Researcher: The site has an isoleucine on a helix, a greasy side chain in a stretch rich in aspartates. It belongs to a bacterial Cof-type hydrolase of the haloacid dehalogenase superfamily, subfamily IIB.

The target sequence is MSGKRAIRLLLADVDGTLVTSEKVLTEAAKRAVRDLDDAGITFAITSGRPPRGMAMLVTPLALRTPIAAFNGGILVKPDLSVIEAHFLPPKVAEHTLQFLIDRGADVWVYTEDEWLIRNSRAPHVERETNTVKFGPKVVSSFTADHLSHAAKIVGVSDNSKLITDSERALADDLGRNASVAHSQPYYLDITPSEANKGSVVKTLSRLLGIPAAEIATIGDMPNDIPMFNESGYSIAMGQASDDVKIKADAVTDSNENDGFAKAVSRYVLAQTGMQVRDRASEDKI

The starting binder, a 63-residue miniprotein, is SEDEELFERVFDAFVAEAAAEGRPREDLTHKEFTQFAKERLPDDEVIRRLIHILTSDPRYRLR

Predicted starting complex, target first:
């Protein structure tokens, strides 16, 4: 069933995979995506970034597929219109907000299209602006409407013990109603349980009619392991930790050495070419 | 080093076992080596160190 099965979709993480550490989308990466298109293989991207933070990839890669933002919490069309959204339950968002404020953390609320903050002079706002490539919207308070559209809530503090203690306490309080994990020593992320990259594979399989066994995935971080597990073929980037590499079917070069483009050629197109070549050679000896 | 010596023993055994089954070196995969190591070595930390050597040295590159 699996060993010679043609790959029909490649799902790629963005940061650390599709782009360099300087966030450059190389000519080799762009050519690789064109080569996938020429071979009839569907290409899709996923990232922890909000939808607006992925918009700059649409034109250079000629993306025509659903884009999985917030690690699968929000799926958008290339024009950023929402296909499917998972928000925190409003009472979970309200509890989380109050919990973090009471402990002295700054709080950020991400909706499907806005990054909401209360204080533009707060720590890390400038850093996050550079990361997501759009600026926050400053609000005097988070409204009920904001909290009913919370795709992610972030607790922000330079006190790493506050972040660690809050992670444990919130995880206990919320149980399976939300995922609670720090993404940096100074960021605590609270997201819907559906916001994981394994869920992205399942959702794309359903929406595009491509069995998960015919989906290849490529990534570099521990949060990519769920999509490795759900896909039929997984590829770790060369700079990934050994823990990530051990979970993948193959390992390519680093994102600094065009590992994405090399993986497309070596592991994705080679498999499809073998299947296509077998059919094409039926009239020839 | 001790890790390199262990790696070479495990890698050579992997290749030899595959050859006995009629599989050439060129067809062997990263996934197959990882599974081979997990079946024979109980310590995940040791396995991680072998994976590090496998993926750092082009001489041992697998499919």
């Amino acid at each position: 069933m699996s060993g010679k099965r043609a790959i029909r979709l490649l799902l790629a993480d963005v940061d650390g995979t599709l782009v360099t550490s300087e966030k450059v989308l190389t000519e080799a990466a762009k050519r690789a995506v064109r080569d996938l298109d020429d071979a009839g293989i569907t290409f899709a991207i996923t990232s922890g970034r909000p939808p607006r933070g992925m918009a700059m990839l649409v034109t250079p890669l000629a993306l025509r597929t659903p884009i999985a933002a917030f690690n699968g919490g929000i799926l958008v069309k290339p024009d950023l219109s929402v296909i499917e959204a998972h928000f925190l339950p409003p009472k979970v968002a309200e509890h989380t907000l109050q919990f973090l404020i009471d402990r002295g953390a700054d709080v950020w609320v991400y909706t499907e299209d806005e990054w909401l903050i209360r204080n533009s002079r707060a720590p890390h706002v400038e850093r996050e602006t550079n990361t997501v490539k759009f600026g926050p919207k400053v609000v005097s308070s988070f409204t009920a409407d904001h909290l009913s559209h919370a795709a992610k809530i972030v607790g922000v503090s330079d006190n790493s013990k506050l972040i660690t203690d809050s992670e444990r306490a919130l995880a206990d309080d919320l149980g399976r109603n939300a995922s609670v994990a720090h993404s940096q020593p100074y960021y605590l992320d609270i997201t819907p349980s559906e916001a994981n990259k394994g869920s992205v594979v399942k959702t794309l399989s359903r929406l595009l009619g491509i069995p998960a066994a015919e989906i290849a995935t490529i990534g570099d971080m521990p949060n990519d392991i769920p999509m490795f597990n759900e896909s039929g073929y997984s590829i770790a980037m060369g700079q990934a930790s050994d823990d990530v590499k051990i979970k993948a079917d193959a390992v390519t070069d680093s994102n600094e050495n065009d590992g994405f483009a090399k993986a497309v050629s070596r592991y994705v197109l080679a498999q499809t070419g073998m299947q296509v070549r077998d059919r094409a050679s039926e009239d020839k000896i | 080093s001790e890790d390199e010596e262990l790696f070479e023993r495990v890698f050579d055994a992997f290749v030899a076992e595959a050859a006995a089954e009629g599989r050439p070196r060129e067809d062997l995969t990263h996934k197959e080596f990882t599974q081979f190591a997990k079946e024979r070595l109980p310590d995940d930390e040791v396995i991680r160190r072998l994976i590090h050597i496998l993926t750092s040295d082009p001489r041992y590159r697998l499919r």

How does it sit?

Modeller: Its second and third helices face that isoleucine, the target's Ile246, and the nearby Asp242, Asp243 and Asp249. Nothing here is measured; every structure and every effect on binding is a computed prediction.

Researcher: In the binder's second helix, Lys31 makes a salt bridge and a backbone hydrogen bond with the target's Asp249, and Thr34 rests against Ile246. Do Lys31→Arg and Thr34→Val together hurt or help?

Modeller: They help predicted binding, and this variant becomes the baseline. Arg31 keeps both links, while Val34 only grazes Ile246. Arginine may pair better with the carboxylate, or valine may suit a greasy neighbour, but neither mutation can be credited alone.

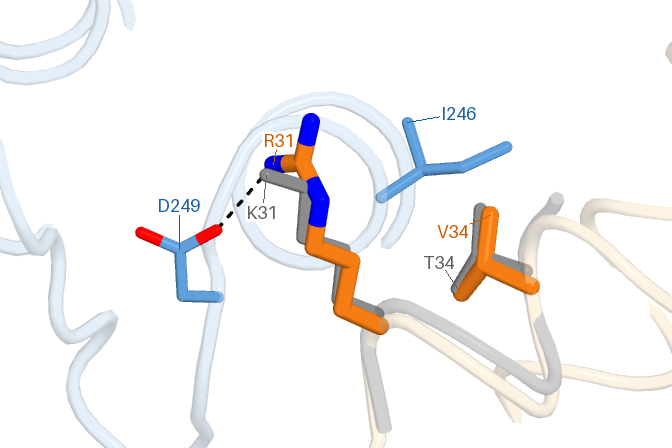
Lys31→Arg and Thr34→Val, with old side chains in gray, new ones in orange, and the target's Ile246 and Asp249 in blue. Dashes in these pictures mark polar contacts in a single prediction; the text goes by what most predictions agree on, which may be fewer bonds.

Researcher: Tell me plainly whether Arg31→His, at that salt bridge to Asp249, helps or harms.

Modeller: It harms predicted binding, and the binder has no reliable placement. Histidine is shorter and mostly uncharged, so it probably cannot sustain the bridge.

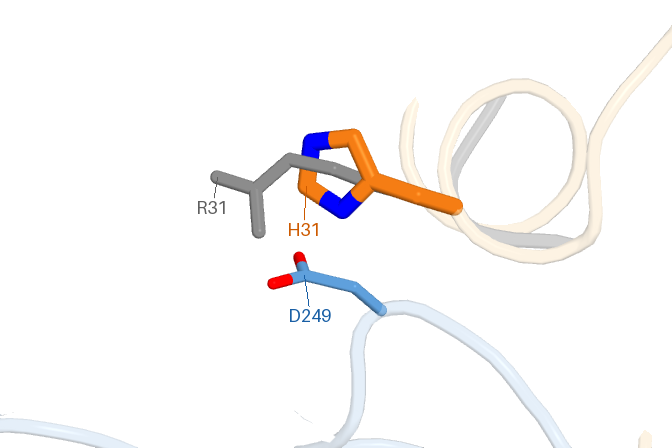
Arg31→His beside the target's Asp249.

Researcher: The binder's Ile51, in the third helix, lies against Ile246. Is Ile51→Leu harmful or helpful?

Modeller: Very harmful in the prediction, with no dependable pose. Leucine is just as greasy but branches farther from the backbone, which suggests that shape matters here.

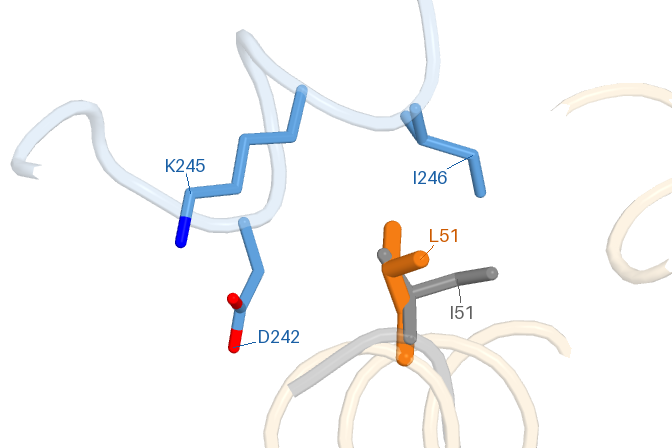
Ile51→Leu with the target's Asp242, Lys245 and Ile246.

Researcher: On the same helix, Arg48 touches the target's Asp242 and forms a salt bridge with Asp243. Assume Arg48→Asn. Is binding predicted to drop?

Modeller: Yes, and the docking becomes uncertain. Short, neutral asparagine probably lacks both the reach and the charge for this acidic pair.

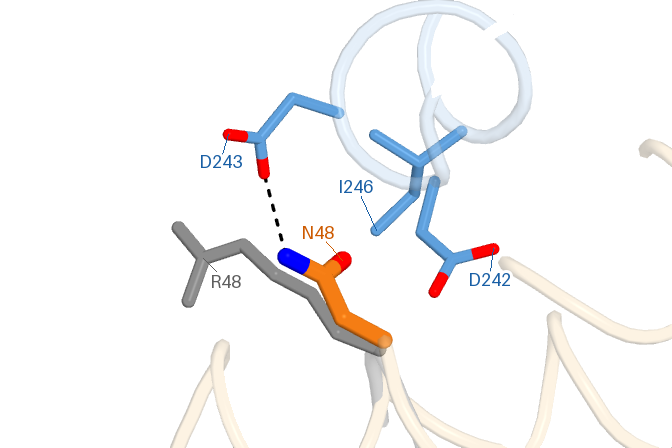
Arg48→Asn with the target's Asp242, Asp243 and Ile246.

Researcher: Lys38, in the binder's second helix, leans on Ile246. Any penalty from Lys38→Met?

Modeller: Yes, a large predicted penalty, and no convincing complex. Methionine could offer a similar greasy contact, so packing doesn't explain it. Losing a positive charge near an acidic surface may matter.

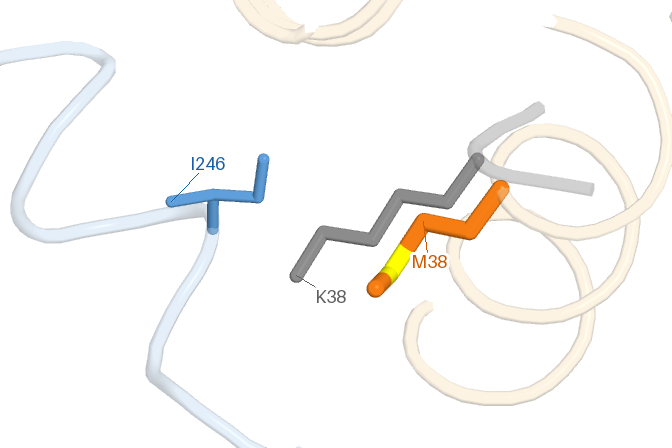
Lys38→Met beside the target's Ile246.

Researcher: His52, in the binder's third helix, touches Asp242 and hydrogen-bonds to it. Say whether His52→Asn hurts or helps.

Modeller: It hurts predicted binding badly, leaving the pose unresolved. Asparagine can also donate a hydrogen bond, but perhaps not with the ring's reach or geometry.

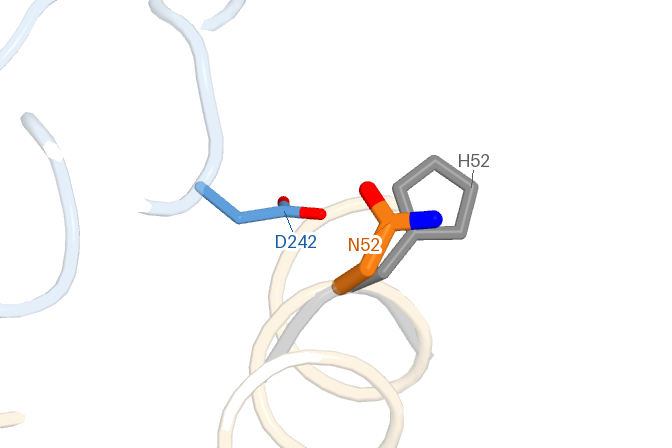
His52→Asn, laid onto the baseline's pose, beside the target's Asp242.

Researcher: Take Arg31→Tyr with Ile51→Tyr, changing the partners of Asp249 and Ile246. Does that help or harm?

Modeller: It does great harm to predicted binding, and no trustworthy arrangement emerges. One tyrosine removes a charge and the other may crowd the interface, but their effects can't be separated.

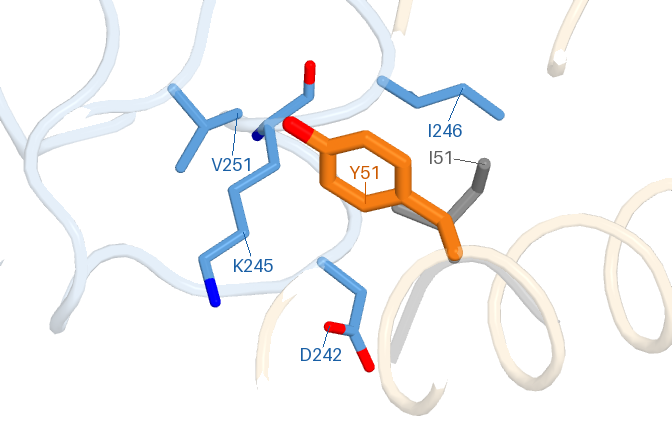
Ile51→Tyr, with the variant laid onto the baseline's pose, near the target's Asp242, Lys245, Ile246 and Val251.

Researcher: Arg31 and Arg48 bridge to Asp249 and Asp243 respectively. Is Arg31→Lys with Arg48→Gln harmful or helpful?

Modeller: The prediction is very harmful, with the binder's position in doubt. Lysine made the Asp249 bridge in the starting design, so I suspect the lost charge at 48, though this variant doesn't isolate it.

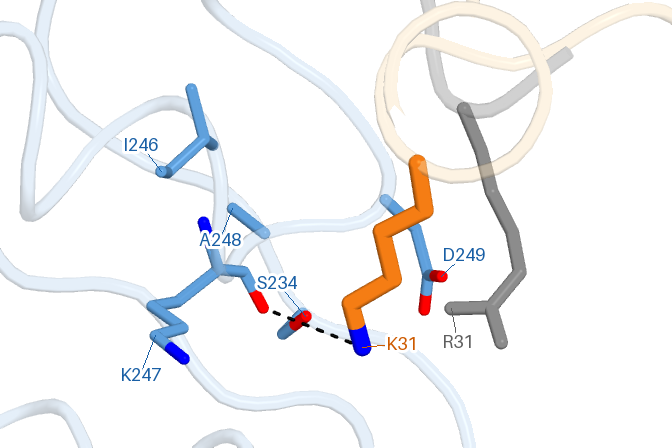
Arg31→Lys near the target's Ile246, Lys247, Ala248 and Asp249.

Researcher: His30, in the binder's second helix, hydrogen-bonds to the backbone of the target's Lys245 and lies against Asp249, Ala250 and Val251. Suppose His30→Ser comes with Ile51→Met, next to Ile246. Does predicted binding drop?

Modeller: Yes, steeply, and there is no credible pose. Serine gives up the ring's surface and methionine the compact branched shape; either could be responsible.

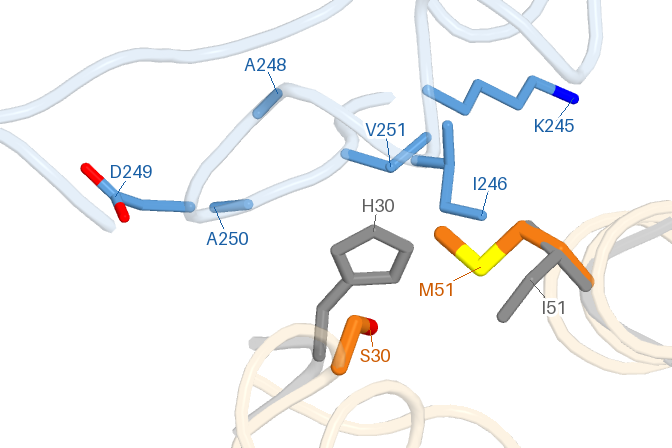
His30→Ser and Ile51→Met, laid onto the baseline's pose, with the target's Lys245, Ile246, Asp249, Ala250 and Val251.

Researcher: The binder's Ile47, in the third helix, brushes Ile246, and its loop residue Leu62 brushes the target's Tyr267. Any penalty from Ile47→Pro with Leu62→Phe?

Modeller: A heavy one is predicted, with no settled binding mode. Both old contacts are light, so proline disturbing the helix is a plausible cause, though phenylalanine may contribute.

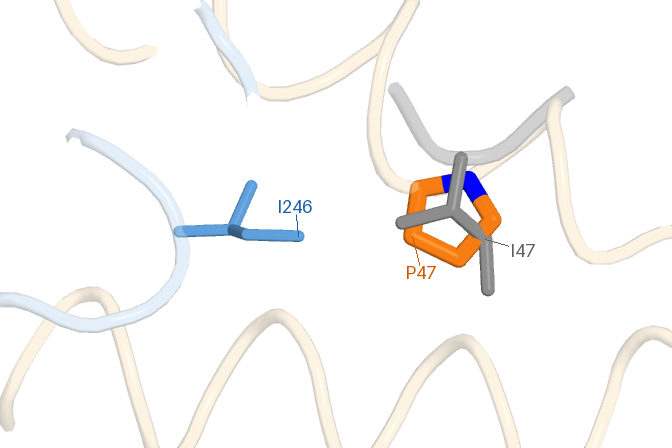
Ile47→Pro beside the target's Ile246.

Researcher: Back to His30, with its bond to the Lys245 backbone and its contacts from Asp249 to Val251. Does His30→Trp hurt or help?

Modeller: It hurts severely in the prediction, and the binder can't be placed with confidence. The double ring may be too bulky for this spot.

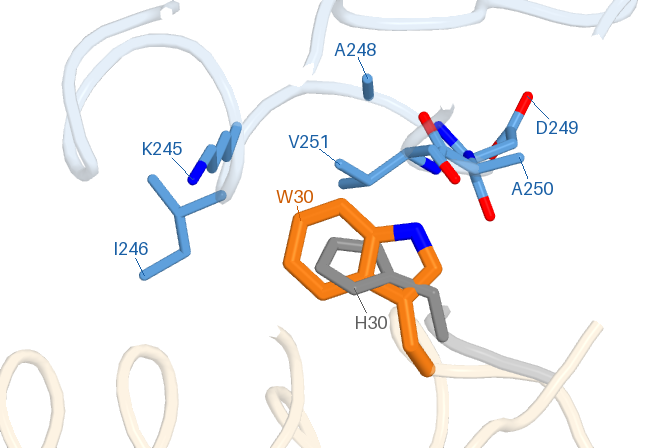
His30→Trp with the target's Lys245, Ile246, Asp249, Ala250 and Val251.

Researcher: Tell me plainly whether His30→Phe, among those same neighbours, helps or harms.

Modeller: It helps predicted binding and gives a new baseline. The pose shifts, and Phe30 nestles against Lys245, Ala250 and Val251, without the hydrogen bond or the Asp249 contact. A single nonpolar ring seems to suit these carbon-rich surfaces well enough to outweigh the lost bond.

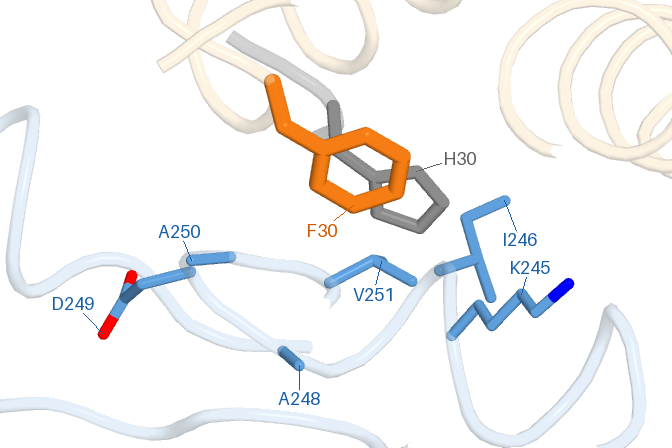
His30→Phe with the target's Lys245, Ile246, Asp249, Ala250 and Val251.

Researcher: In this baseline, the binder's Val34 sits against Ile246. Is Val34→Ala harmful or helpful?

Modeller: It is predicted to be very harmful. Ala34 scarcely reaches Ile246, and the pose moves. Phe30 gains contact with Ile246, but His52 leaves Asp242 and the binder's Arg63 approaches the like-charged Lys4 of the target. Valine's bulk probably helps seat the helix.

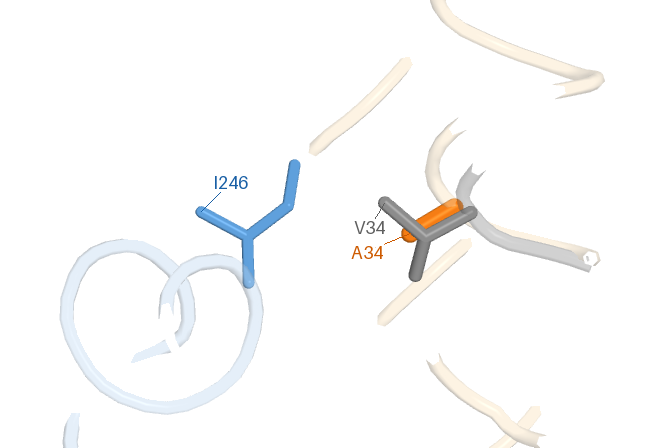
Val34→Ala beside the target's Ile246.

Researcher: Arg31 still bridges to Asp249, but now also lies near the target's positive Arg277. Assume Arg31→Met. Is binding predicted to drop?

Modeller: Yes, sharply, and the pose becomes unreliable. Methionine would remove any repulsion from Arg277, but the salt bridge apparently matters more, in line with the histidine result.

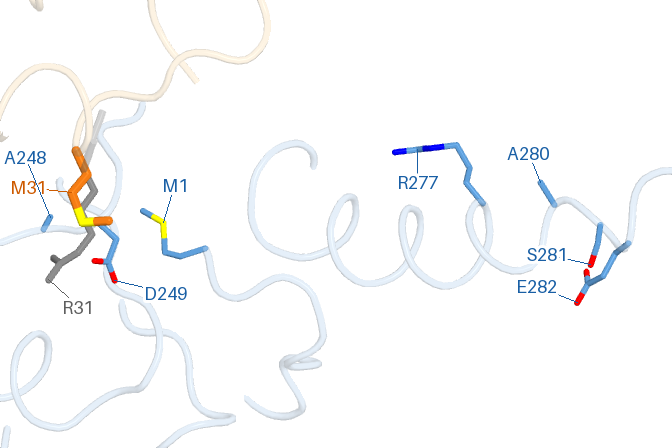
Arg31→Met with the target's Ala248, Asp249 and Arg277.

Researcher: Arg48 now touches both Asp242 and Asp243, with a salt bridge to the latter. Any penalty from Arg48→Lys?

Modeller: None; it's a large predicted bonus, and the mutation is kept. Lys48 retains those interactions and also meets Ile246. Ile51 gains contact with Ile246, while Val34 loses its packing there and His52 comes away from Asp242. Lysine keeps the charge that asparagine and glutamine lack, and its slimmer tip may let the third helix fit more closely.

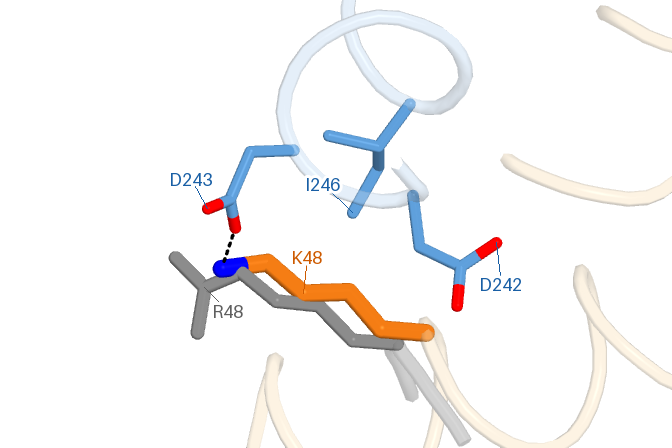
Arg48→Lys with the target's Asp242, Asp243 and Ile246.

Researcher: Which design is best overall?

Modeller: That variant, carrying His30→Phe, Lys31→Arg, Thr34→Val and Arg48→Lys. Its predicted binding is far better than the starting design's, and its interface is modelled with confidence.

Its sequence is SEDEELFERVFDAFVAEAAAEGRPREDLTFREFVQFAKERLPDDEVIKRLIHILTSDPRYRLR

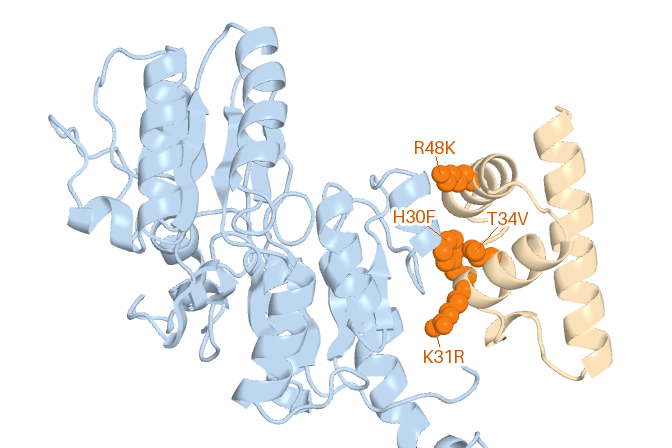
The whole final complex, with the target in pale blue, the binder in pale orange and side chains that differ from the start as orange spheres.

Researcher: So what does this target want from a binder?

Modeller: The predictions favor a close fit around the target's Ile246, supplied by the binder's Lys38, Asp44, Ile47, Lys48 and Ile51. They favor a long positive side chain on either side: arginine at 31 for Asp249, and lysine over arginine at 48 for Asp243. At 30, phenylalanine is preferred against Lys245, Ala250 and Val251. The binder's Thr55 also hydrogen-bonds to Lys245 and its Arg61 bridges to Asp253, though no variant tests either.

The predictions argue against removing the charge at 31, 38 or 48, and against tryptophan at 30, leucine at 51 and probably proline in the third helix. They also disfavor shrinking Val34 or His52, although neither is a main contact in the final complex.